Designing a minibinder against a Marinomonas DUF306 protein

How does a small protein grip a helical surface where greasy side chains lie among charged and polar ones? Covering the former releases water favorably, but burying the latter is costly unless they find new partners. The target posing this problem is a DUF306 domain-containing protein from Marinomonas, possibly just one domain of it.

Target sequence: MKTLLIFSCLVFSALAQAKEMPSTELIQARLDASGLTKVGQWNDSQDGISQRIDGGTIVITKDGFAAAMELVETSDSELELSFLKANNVCVSGALESIDMAQHTTLRQSMRKSFNSSLTAYENRATTSAWGYQFKTELAKHNGSTLAICGLR

Starting binder, 70 residues: KELSPEALEGHRKGVKFLMNSDLPYSMEDLALFIKAAEAAGEGNEEEVRRLVSKMSPKMQAAFKEFLESQ

All structures and effects on binding described here come from prediction, not from laboratory measurement. Each step is compared with the reference, the best design so far, which changes only when a step improves on it. The first reference is the starting binder, which has no reliably modelled position on the target.

1. What does Leu18Met do in the binder's first helix? It is predicted to be deleterious. Methionine is more flexible than leucine, but neither version docks convincingly, so contacts cannot explain the difference.

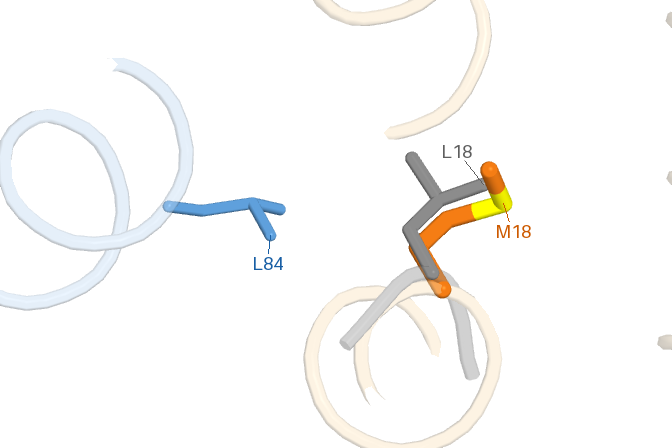
Leu18Met near target Leu84, with the old side chain gray, the new one orange and target residues blue. The close-ups each come from a single predicted structure, whose polar contacts are dashed; the text follows the consensus of the predictions, so the two can differ.

2. How does Tyr25His fare in the loop after that helix? Predicted binding is weaker. The ring becomes smaller and more polar, and the binder's placement stays uncertain.

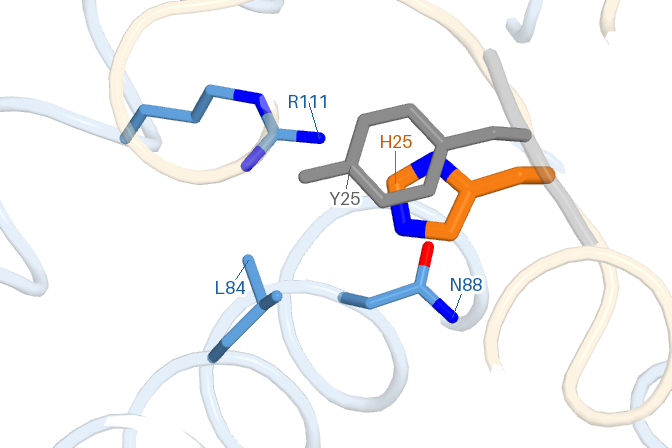
Tyr25His with target Leu84, Asn88 and Arg111.

3. What about Ser21Gln + Ile34Glu? The pair gives a poorer predicted binder. It lengthens a loop side chain and puts charge at a hydrophobic position in the second helix, with no dependable pose to show which matters.

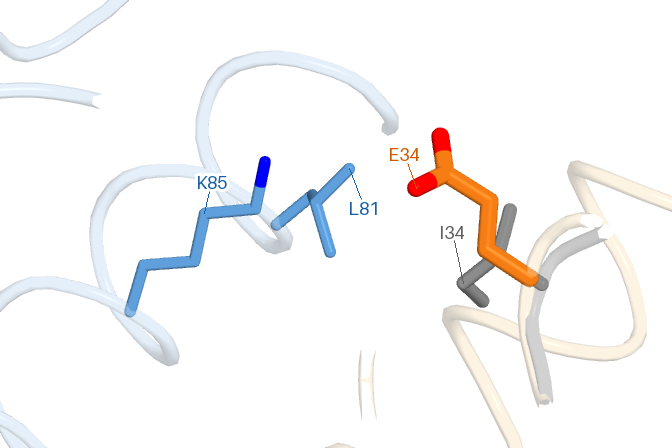
Ile34Glu with target Leu81 and Lys85, the old binder laid onto the new pose.

4. How does the second helix take Met27Tyr + Leu30Met? The combination is predicted to be damaging. Both positions stay largely hydrophobic but change shape, and no clear interface emerges.

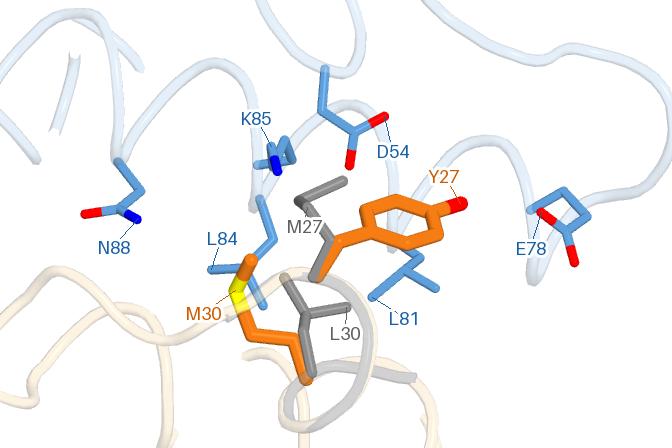
Met27Tyr + Leu30Met near target Leu81, Leu84, Lys85 and Asn88, the old binder laid onto the new pose.

5. What follows from Leu18Val? Predicted binding is again weaker, and the binder remains unplaced. Both a more flexible and a shorter side chain have now lost to leucine, suggesting that its particular shape matters.

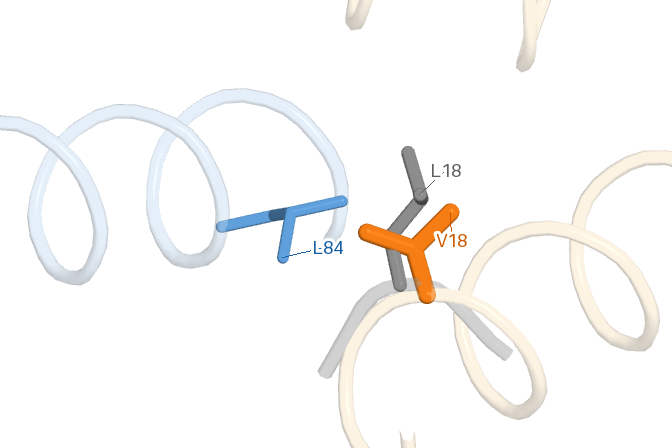
Leu18Val beside target Leu84.

6. What is the effect of Met19Glu + Tyr25Phe + Ile34Val? The set is predicted to be beneficial and becomes the reference. A credible pose appears: binder Val34 rests on target Leu81, while binder Phe25 lies against target Asn88 and Arg111 and hydrogen bonds to Asn88 through its backbone. The binder's Glu19 only grazes target Leu84 and Arg111. No single substitution can be credited.

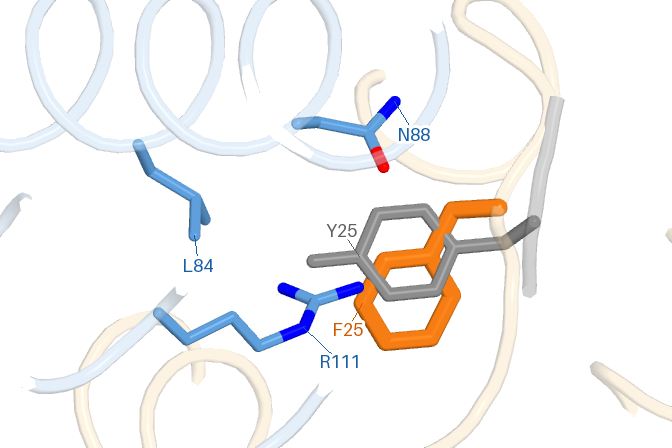
Tyr25Phe with target Leu84, Asn88 and Arg111.

7. Where does Leu23Phe + Leu30Phe + Val34Ile lead? Predicted binding is far weaker, and the pose dissolves. In the reference, binder Leu23 makes a backbone hydrogen bond to target Arg111, Leu30 nestles against target Leu84, Lys85 and Asn88, and Val34 meets target Leu81. Every replacement is larger, so crowding is a plausible cause.

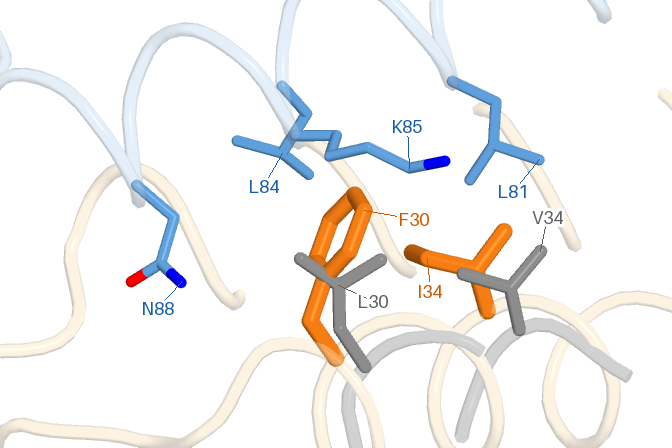
Leu30Phe + Val34Ile with target Leu81, Leu84, Lys85 and Asn88.

8. How does Leu8Gln + Leu23Ile compare? It is a poorer predicted binder, with no settled placement. Binder Leu8, in the first helix, only brushed target Ser77, whereas Leu23 supplied the backbone bond to target Arg111. Either change could be responsible.

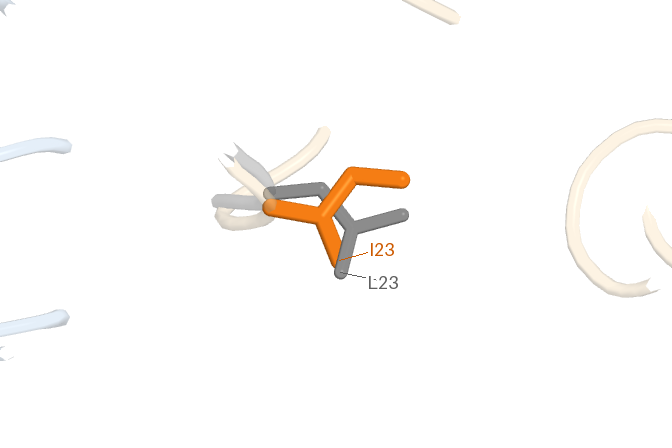
Leu23Ile, with no target residue close enough to be drawn.

9. What does Leu23Val do alone? It is predicted to be deleterious, and the pose is lost along with the bond to target Arg111. Valine has the same backbone groups, so the effect is probably indirect. Leucine may support the loop's shape better than valine, isoleucine or phenylalanine.

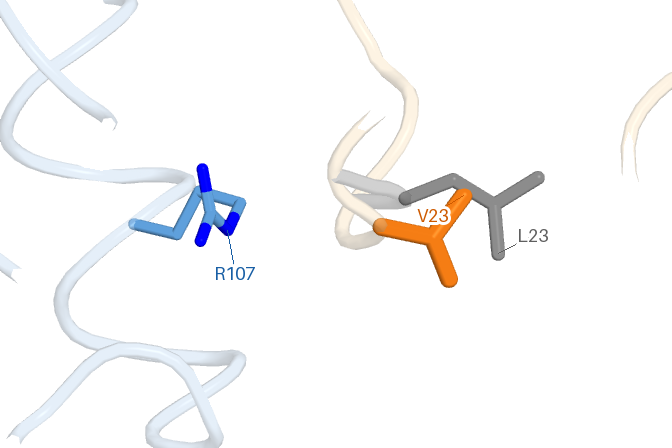
Leu23Val near target Arg107.

10. What comes of Glu19Met + Ala31Ile? This is a far better predicted binder and the new reference. Where glutamate hardly touched, the restored Met19 settles against target Phe83, Leu84, Asn87 and Asn115. In the second helix, Ile31 reaches target Lys85, where alanine had no consistent contact. Binder Arg12 also gains a salt bridge to target Asp76. Added nonpolar packing probably explains the gain, though the two substitutions cannot be separated.

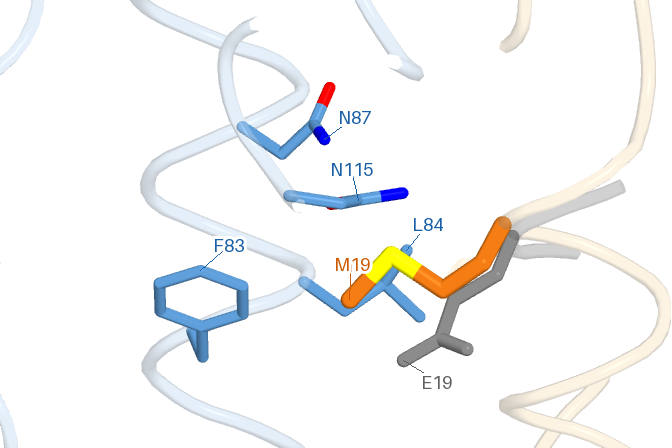
Glu19Met with target Phe83, Leu84, Asn87 and Asn115.

11. What happens with Ile31Thr? It is predicted to be neutral, so the reference keeps Ile31. Packing against target Lys85 gives way to a hydrogen bond with it. Lysine offers both a carbon chain and a charged tip, which may be why either partner serves.

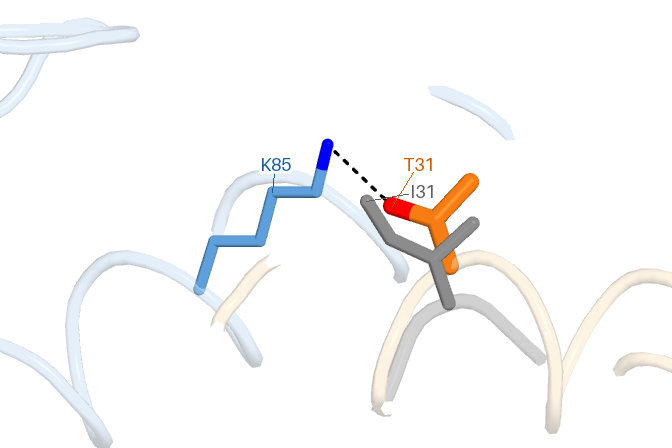
Ile31Thr beside target Lys85.

12. What does Leu3Phe + Leu30Phe bring? The pair is predicted to be severely damaging and leaves no trustworthy pose. Binder Leu3, near the chain's start, merely skimmed target Ser77, while Leu30 sat against target Leu84, Lys85 and Asn88. Phe30 also featured in step 7, making it the likelier cause, though it is never tested alone.

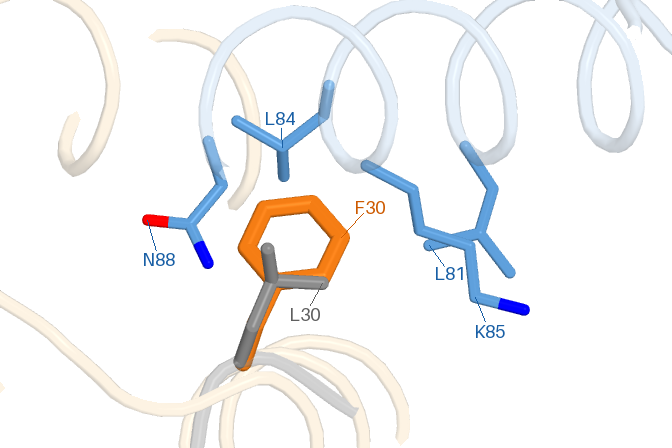
Leu30Phe with target Leu81, Leu84, Lys85 and Asn88, the variant laid onto the earlier design's pose.

13. What does Asn20Thr change at the end of the first helix? It is predicted to be advantageous and is carried forward. A glancing contact with target Gln108 becomes a backbone hydrogen bond. Threonine may therefore help by positioning the main chain.

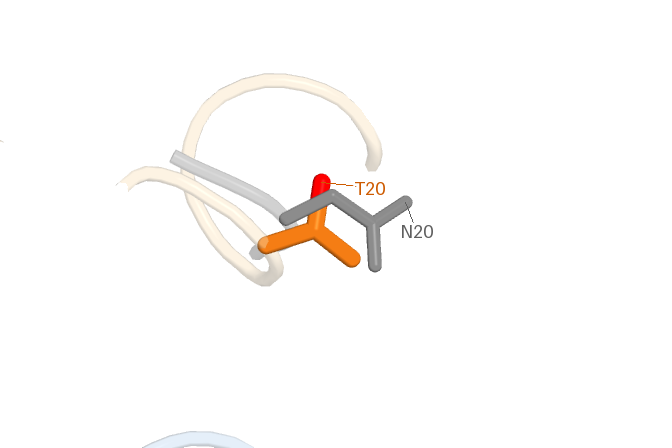
Asn20Thr, with no target residue close enough to be drawn.

14. How does Leu30Ser fare? Predicted binding is much weaker, and the docking becomes unreliable. Small, polar serine presumably cannot fill the space leucine occupied against target Leu84, Lys85 and Asn88. This single substitution shows how heavily the modelled interface depends on position 30.

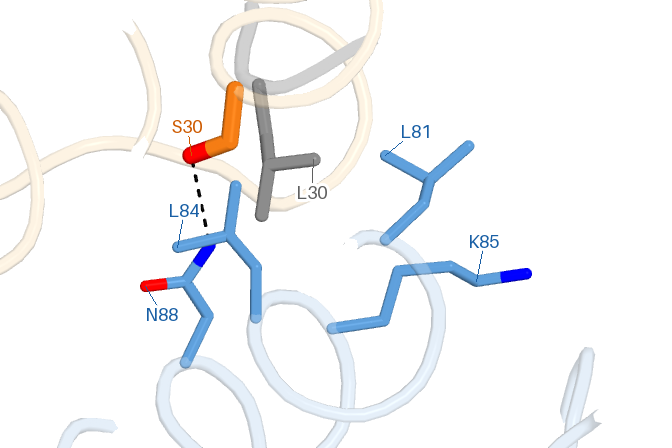
Leu30Ser with target Leu81, Leu84, Lys85 and Asn88.

15. What results from Met19Tyr + Asp22Gln? The variant is a far poorer predicted binder. Tyr19 hydrogen bonds to the backbone of target Leu84, but gives up methionine's packing on Phe83 and its backbone bond to Asn115. In the loop, Gln22 keeps aspartate's contacts with target Thr104 and Gln108 and adds hydrogen bonds to Arg107 and Gln108. Elsewhere, binder Val15, Phe25 and Leu30 lose packing on target Glu80, Asn88 and Lys85, respectively. The new bonds apparently cannot repay the disturbed fit.

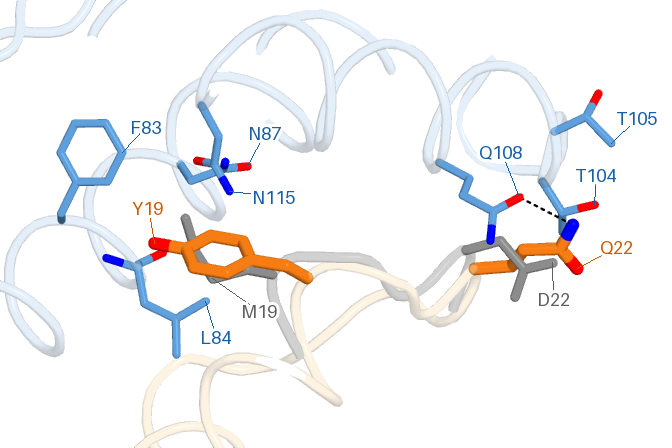
Met19Tyr + Asp22Gln with target Phe83, Leu84, Asn87, Thr104, Gln108 and Asn115.

16. What is the effect of Arg12Lys in the first helix? It is predicted to be deleterious. In the current reference, arginine lies against target Glu80 and forms a salt bridge with it, while lysine scarcely reaches that residue. The charge is unchanged, so arginine's length and broad tip seem to matter.

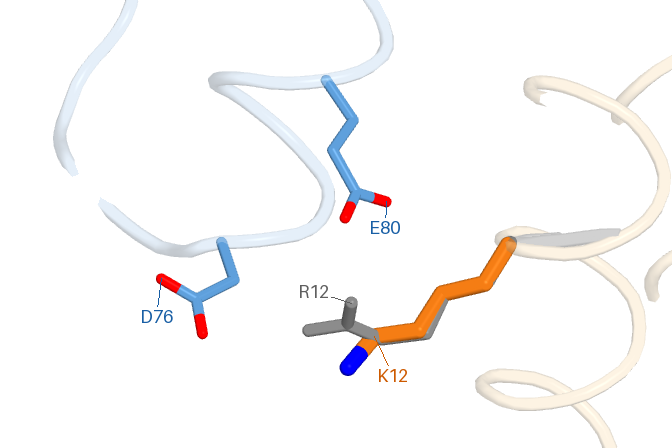
Arg12Lys with target Asp76 and Glu80.

17. How does that helix respond to Leu8Pro + Arg12Ile? Predicted binding is far weaker, with no dependable pose. Isoleucine cannot form the salt bridge to target Glu80. Proline replaces only a light touch on target Ser77, but may also distort the helix.

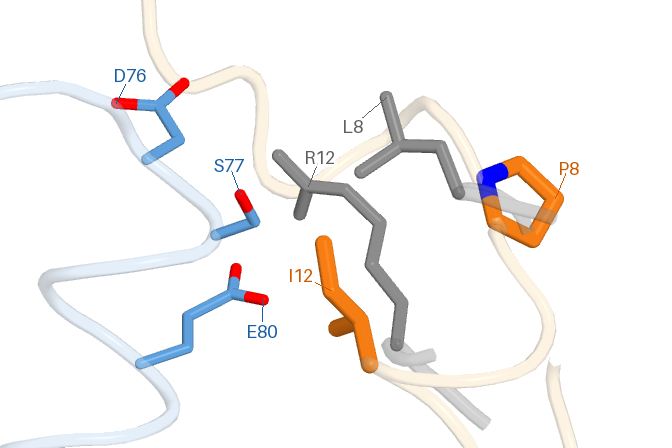
Leu8Pro + Arg12Ile with target Asp76, Ser77 and Glu80, the variant laid onto the earlier design's pose.

18. And Arg12Phe + Leu18Ile + Leu30Tyr? The trio is predicted to be highly damaging, and the binder loses its placement. It removes the charge facing target Glu80 and reshapes both leucines that press on target Leu84. Each position has already suffered under a different single substitution, so all may contribute.

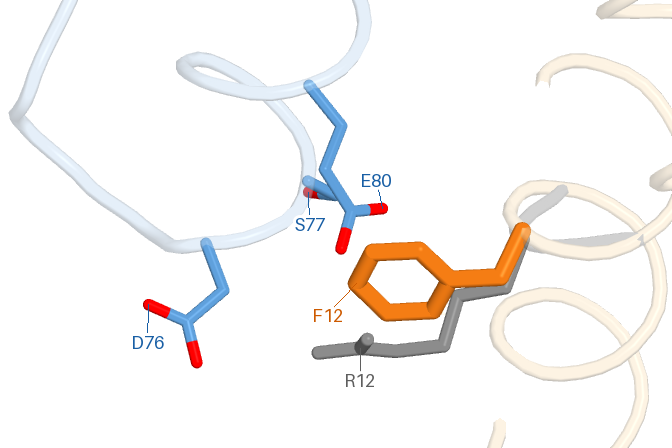
Arg12Phe with target Asp76, Ser77 and Glu80, the variant laid onto the earlier design's pose.

19. What does Phe25Tyr do? The return to tyrosine is predicted to be beneficial and becomes the reference. The ring still lies against target Asn88 and Arg111, although the backbone bond to Asn88 disappears. Binder Pro24 gains packing on target Arg107, and Val15 loses it on target Glu80. The loop may sit better, but the contacts do not clearly explain the gain.

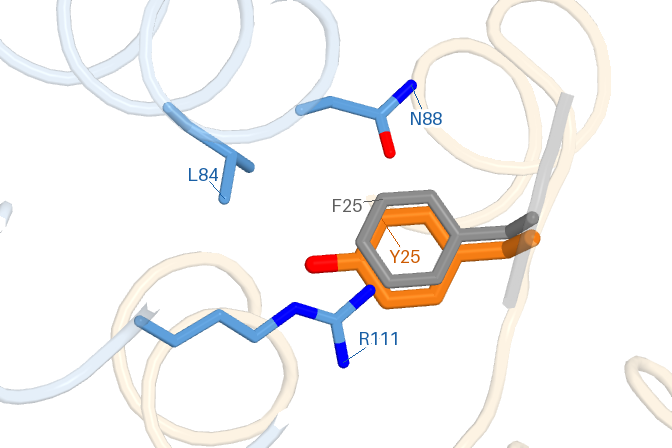
Phe25Tyr with target Leu84, Asn88 and Arg111.

The best design overall comes from step 19. It is a far better predicted binder than the start and has a confidently modelled interface, yet differs only by Asn20Thr + Ala31Ile + Ile34Val.

Final sequence: KELSPEALEGHRKGVKFLMTSDLPYSMEDLILFVKAAEAAGEGNEEEVRRLVSKMSPKMQAAFKEFLESQ

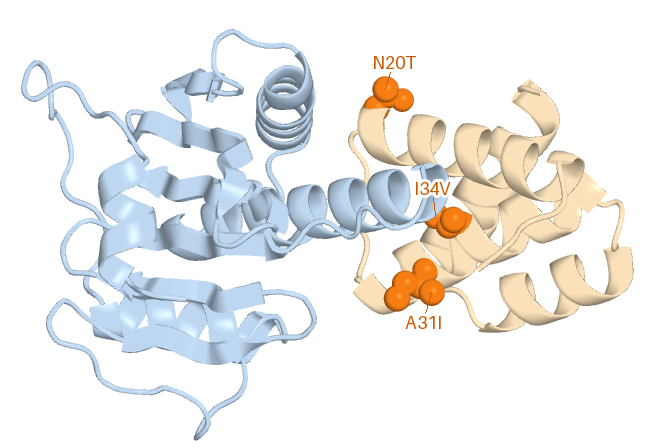
The final complex, target pale blue and binder pale orange, with side chains that differ from the start as orange spheres.

So what does this target want? The predictions favor a closely fitted hydrophobic patch around target Leu84, formed by binder Val15, Leu18, Met19 and Leu30, with Met19 extending to target Phe83. Along the second helix they favor Val34 on target Leu81, though that choice is never isolated, and either isoleucine or threonine at position 31 beside target Lys85.

At the polar edges, the predictions favor arginine at binder position 12 near target Asp76 and Glu80, and tyrosine at 25 against target Asn88 and Arg111. The binder's backbone from Thr20 to Leu23 hydrogen bonds to target Gln108, Arg107 and Arg111, and appears best served by threonine at 20 and leucine at 23. The predictions disfavor replacing Arg12, even with lysine, altering the leucines at 18, 23 and 30, and gaining hydrogen bonds at the expense of packing.